The starting design is a 76-residue helical minibinder against a PD-(D/E)XK nuclease superfamily protein from Fervidobacterium.

Target: MISGILFGSGVYHEIEKEVSGGIIDILIENNGVAYIIELKVDKSAKEALEQIKERRYYEGFTSKKCYLIGVSIDSRLKNIKEWTYEVIEAK

Starting design: QRRVRRVVLEQFIDALIRAFERRLGPDASPRIYEALERYRDEFIDELEEVLEGSDDPVEFIIVFLSLFAEALRRAQ

Modelled complex:
């Protein structure tokens, strides 16, 4: 069943989701998978990914497979410069 | 199904636009918004075409971020 409320279509997303380790920039959950996305300006994608891991943003989603995604934004280009990801398997 | 997936992609795009606005300031967003408004359907159509028949989350992430970056590059 597809609702007219977009997050009710079997996909859940949040912007600046508060969790015990801090605030997740973007969280998307779909079909037993969680995507945890952190963006940083003029820093490396690896630094963004490491923040997700250091803050353990994924701890509340251990029943799901989690994709941790670090995204670097270049402020001069006003665009994504690079990204990297890591997978945490569901427990 | 196809319609539900498209709605999900549009929400993801909107979330990224707002994240860019928060990081780059409000002066960056009018150009980003206008560019993505112009290319939104093309971007989503291309993404759906690449992902047709595939539910691989890694392929989704890679293709999505690549196409999103390309849309923003065209805006500049």
């Amino acid at each position: 069943m597809i609702s007219g409320i977009l997050f009710g279509s079997g996909v859940y997303h949040e912007i600046e989701k508060e969790v015990s380790g801090g605030i997740i920039d973007i969280l998307i959950e779909n079909n037993g998978v969680a995507y945890i996305i952190e963006l940083k300006v003029d820093k490396s994608a690896k630094e963004a990914l490491e923040q997700i891991k250091e803050r353990r943003y994924y701890e509340g989603f251990t029943s799901k497979k989690c994709y941790l995604i670090g995204v670097s934004i270049d402020s001069r280009l006003k665009n994504i410069k690079e990204w990297t990801y890591e997978v945490i398997e569901a427990k | 199904q196809r319609r539900v997936r498209r709605v999900v992609l549009e929400q993801f795009i909107d979330a990224l636009i707002r994240a860019f606005e928060r990081r780059l300031g409000p002066d960056a967003s009018p150009r980003i918004y206008e560019a993505l408004e112009r290319y939104r359907d093309e971007f989503i159509d291309e993404l759906e075409e690449v992902l047709e028949g595939s539910d691989d989350p890694v392929e989704f992430i890679i293709v999505f971020l690549s196409l999103f970056a390309e849309a923003l590059r065209r805006a500049q």

Helices 1 and 3 lie across the target's strands. On helix 1, F12, L16 and F20 cover a hydrophobic surface that includes target I26, I28, L39 and I73, while R22 and R23 form salt bridges with target E16 and D25. Helix 3 meets target Y35, Y67, W83 and Y85. All structures and effects on binding are computed, not measured, and may be mistaken. Each mutant is built on and compared with the reference, the best design so far.

## A15S/R74D

A15S/R74D ranks worse than the starting design. A15 rests against target I15, whereas R74 has no stable contact. The mutant cannot be placed reliably on the target, so the cause is unresolved.

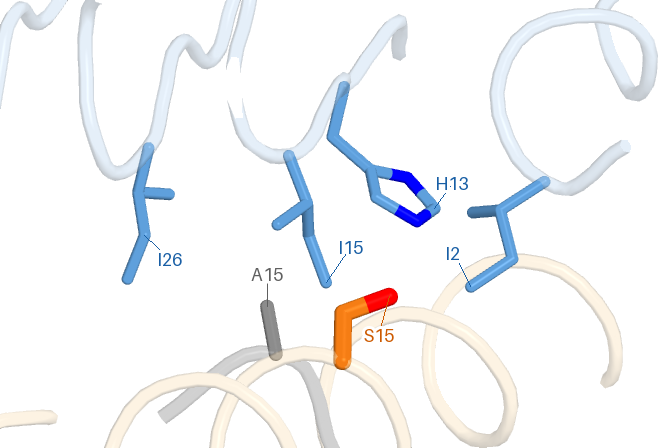
A15S with target I2, H13, I15 and I26; the old side chain is gray, the new one orange and the target residues blue. The close-ups each come from a single predicted structure, whose polar contacts are dashed; the text counts only contacts that most of the models share.

## V58I

V58I ranks better and becomes the reference. Both side chains sit against target Y67 and Y85, and isoleucine's extra carbon may fill the space beside these rings more fully. Elsewhere, R23 gains a salt bridge to target E38, and V4 leaves target S9.

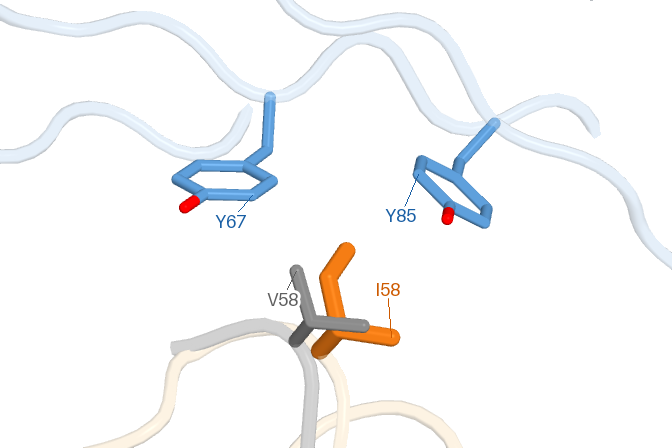
V58I with target Y67 and Y85.

## Q11Y

Predicted affinity is lower with Q11Y. Glutamine has no persistent partner in this reference, while tyrosine reaches target L6 and H13. The added contact brings no benefit, perhaps because the ring is too bulky here.

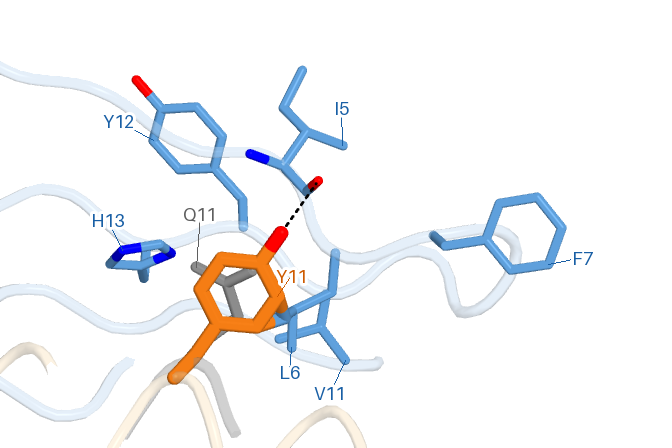
Q11Y with target L6, V11 and H13.

## P57R

P57R scores below the reference. Proline lies against target Y35 and Y67. Arginine keeps target Y35, reaches V33 and hydrogen-bonds to the N30 backbone, but gives up Y67. The bridge from R23 to target E38 also disappears. Compact, rigid proline may suit this aromatic patch better.

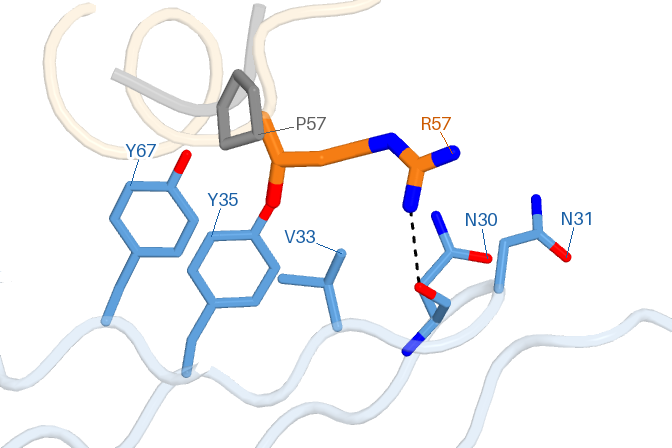
P57R with target N30, V33, Y35 and Y67.

## A28Y/A69R

A28Y/A69R scores above the reference, and both mutations are kept. R69 retains alanine's backbone hydrogen bond to target N79, lies along target I80 and W83, and hydrogen-bonds to the target K81 backbone. A28 grazes target K78 and Y28 has no stable contact, though neighboring D27 gains a backbone hydrogen bond to that lysine. Arginine's long stem and polar tip plausibly explain the gain, but neither mutation is tested alone.

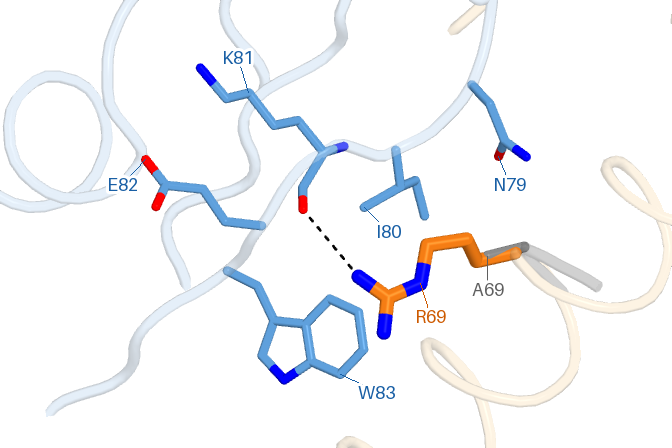
A69R with target N79, I80, K81 and W83.

## Q11S/L16F

With Q11S/L16F, predicted affinity is higher, and the pair carries forward. Q11 touches target H13 in this reference, and serine adds a hydrogen bond to it. L16 only brushes target I26 and L39, whereas phenylalanine settles against both and target I37. Fuller hydrophobic coverage, the hydrogen bond or both may be responsible.

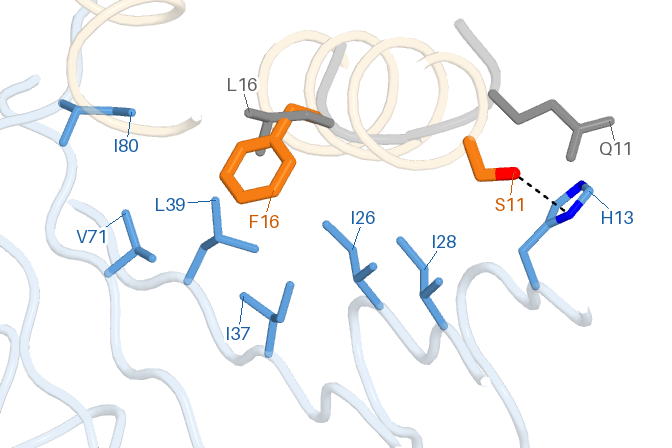
Q11S/L16F with target H13, I26, I37 and L39.

## R22I/F68K

R22I/F68K ranks far worse, and no reliable complex emerges. Isoleucine cannot keep the salt bridge from R22 to target E16. F68 scarcely reaches target I80, but a charge there might disturb the binder's own packing. Either change could account for the drop.

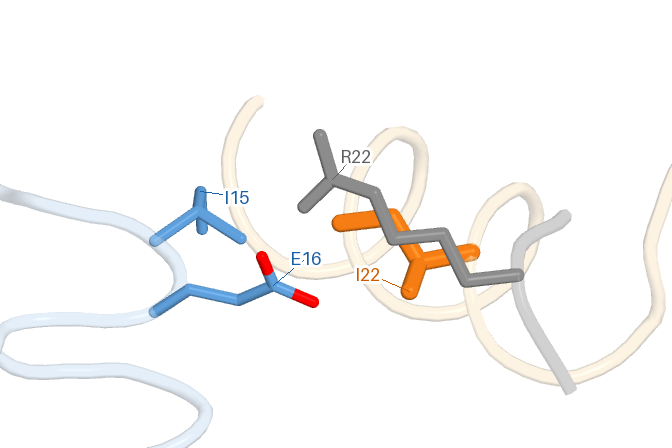
R22I with target I15 and E16.

## Y28F

Y28F leaves the ranking about unchanged and is not kept. In the current reference, this loop tyrosine leans on target K78, which phenylalanine only skims. The hydroxyl appears dispensable.

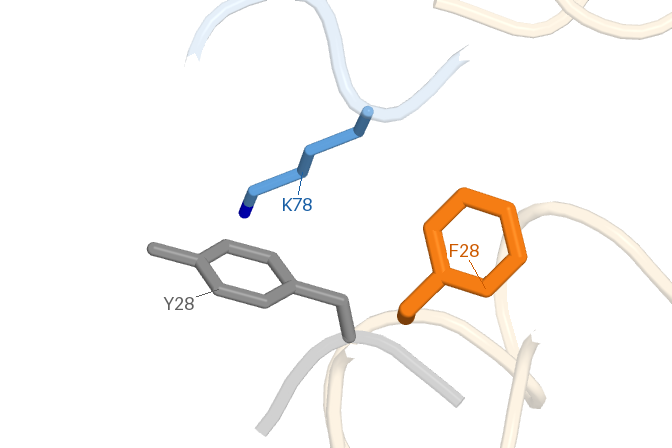
Y28F with target K78.

## V4I/R73Y

V4I/R73Y scores about level with the reference, which stands. Position 4 meets target S9 with either side chain, and position 73 stays at the fringe of target N79. Neither finds a new partner.

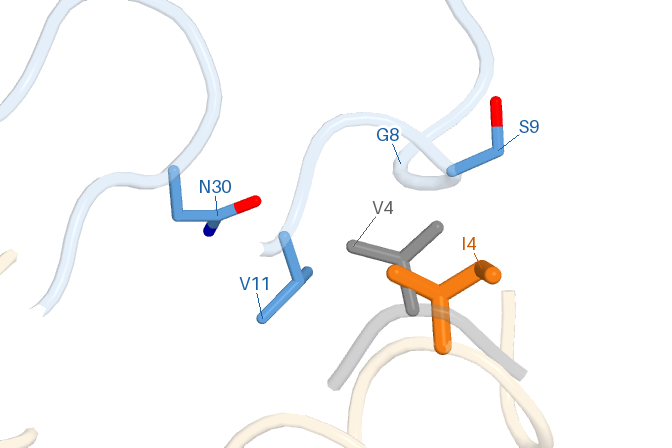
V4I with target G8, S9, V11 and N30.

## V7I

Predicted affinity hardly moves with V7I, so valine stays. Both residues contact target V11, and the extra carbon reaches nothing new.

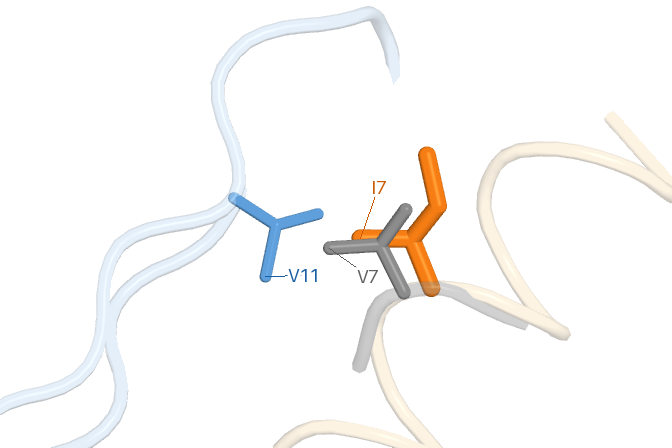
V7I with target V11.

## D14E

D14E ranks about the same and is set aside. Aspartate has no lasting contact and the longer glutamate merely grazes target H13, consistent with a peripheral position.

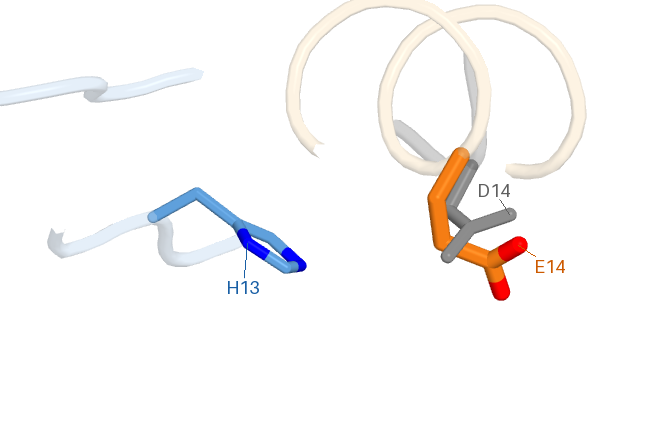
D14E with target H13.

## Q1S/R23K

Q1S/R23K ranks better and becomes the reference. Position 1 has no stable contact either way. Lysine preserves arginine's salt bridge to target D25 and hydrogen bond to the target L39 backbone, but loses target V41. Meanwhile, R18 gains contact with target I2. The slimmer cation may fit better, although the contacts do not clearly explain the gain or assign it to either mutation.

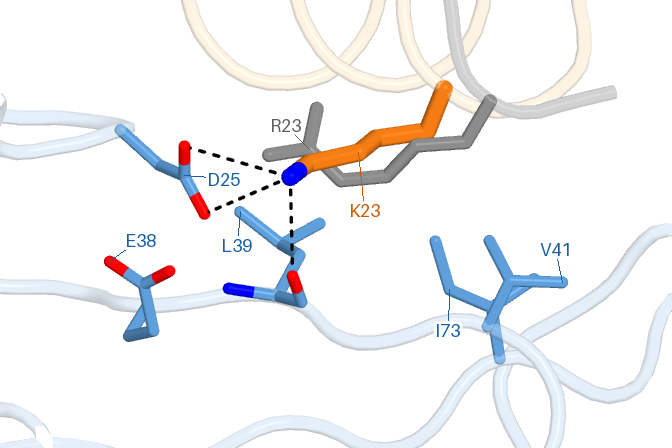
R23K with target D25, L39 and V41.

## F20Y/I61M

F20Y/I61M lowers predicted affinity. Tyrosine hydrogen-bonds to the backbone of target K78 and N79 but loses phenylalanine's contacts with target L39 and I80. Methionine, like isoleucine, meets target Y35 and I69. Trading hydrophobic packing for polar bonds may be costly, as may methionine's flexibility.

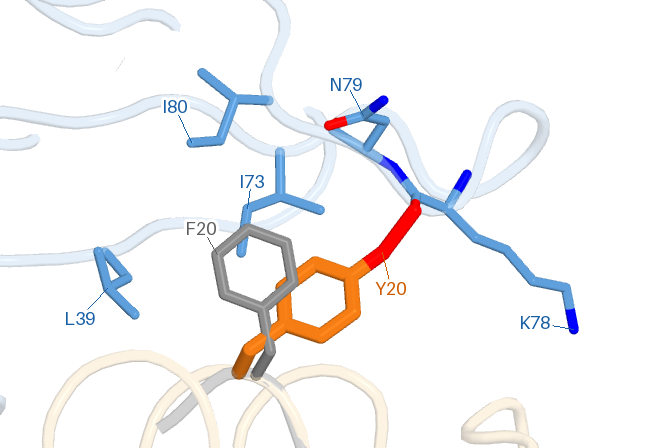
F20Y with target L39, I73, K78, N79 and I80.

## V8Q/I58V

V8Q/I58V scores below the reference. Glutamine keeps target V11 but exchanges contact with target N30 for a hydrogen bond to target S9. Shortening residue 58 loses target V87. This reverses the favorable V58I mutation, which probably contributes, leaving the effect of V8Q uncertain.

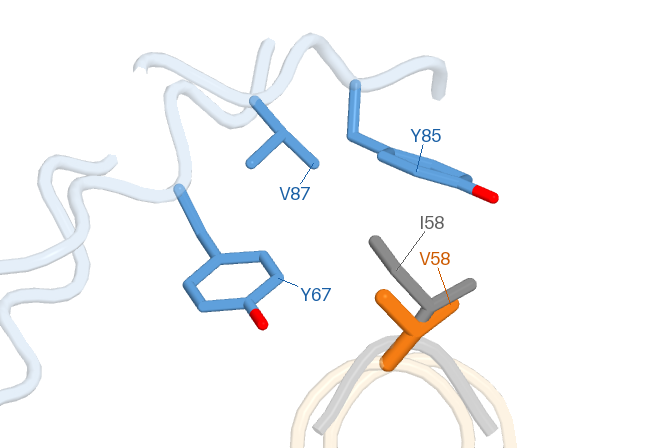
I58V with target Y67, Y85 and V87.

## S11A/A15E

S11A/A15E roughly ties with the reference and is not adopted. A11 loses serine's hydrogen bond to target H13, while E15 keeps alanine's contact with target I26 and extends to I28. The effects may offset each other, or both may be small.

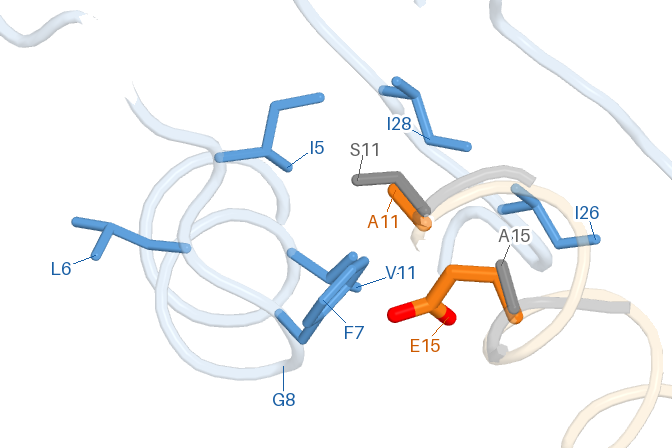
S11A/A15E with target I5, I26 and I28.

## F60L

F60L scores above the reference and is retained. Neither side chain does more than brush target Y35, but nearby P57 gains contact with target V33 and a backbone hydrogen bond to that tyrosine. The smaller leucine may let this end of helix 3 seat more closely.

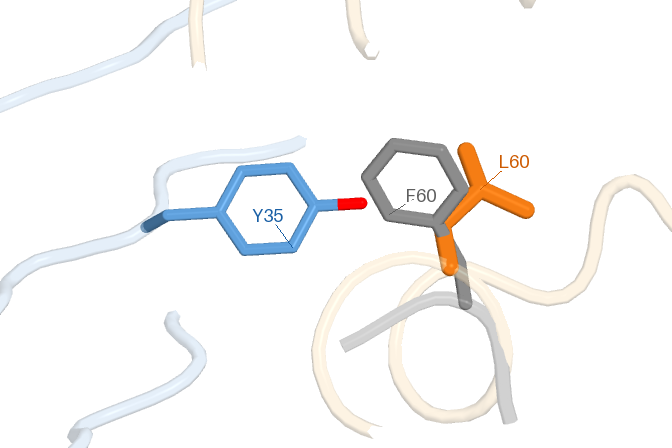
F60L with target Y35.

## L24I

Predicted affinity is far lower with L24I. Leucine contacts target I73 and K78, while isoleucine keeps only the latter. Contacts also rearrange along helix 1, with F12 moving from target Y35 to I37 and A15 from target I26 to I15. Branching nearer the backbone may therefore alter how the whole helix sits.

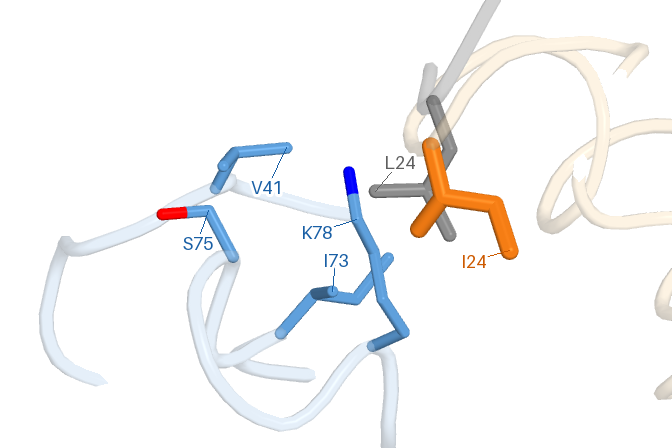
L24I with target V41, I73, S75 and K78.

## Final design and target preferences

The best design is Q1S/Q11S/L16F/R23K/A28Y/V58I/F60L/A69R. It ranks far better than the start, and its interface is predicted with confidence.

Final design: SRRVRRVVLESFIDAFIRAFERKLGPDYSPRIYEALERYRDEFIDELEEVLEGSDDPIELIIVFLSLFREALRRAQ

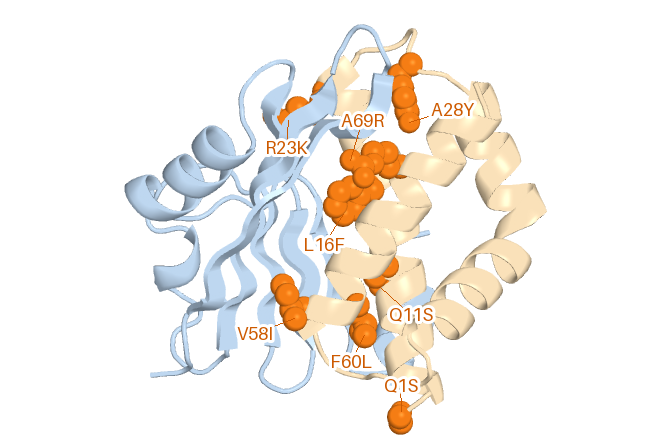
The final complex, with the target pale blue, the binder pale orange and side chains that differ from the start as orange spheres.

The predictions favor a hydrophobic face on helix 1, with F12, F16, F20 and L24 covering target I26, I28, I37, I73 and I80. Positive residues at binder positions 22 and 23 pair with target E16 and D25, and a small residue suits position 11, beside target H13. On helix 3, they favor P57, I58 and I61 against the target's tyrosines, leucine over phenylalanine at 60, and L65 and a long, hydrogen-bonding R69 beside target W83. Several of these preferences rest on paired mutations or on contacts alone.

The predictions argue against tyrosine at binder position 11, arginine at 57 and especially isoleucine at 24. They also disfavor R22I/F68K strongly, along with A15S/R74D, F20Y/I61M and V8Q/I58V as pairs. Added hydrogen bonds appear to be a poor trade when they displace existing hydrophobic packing.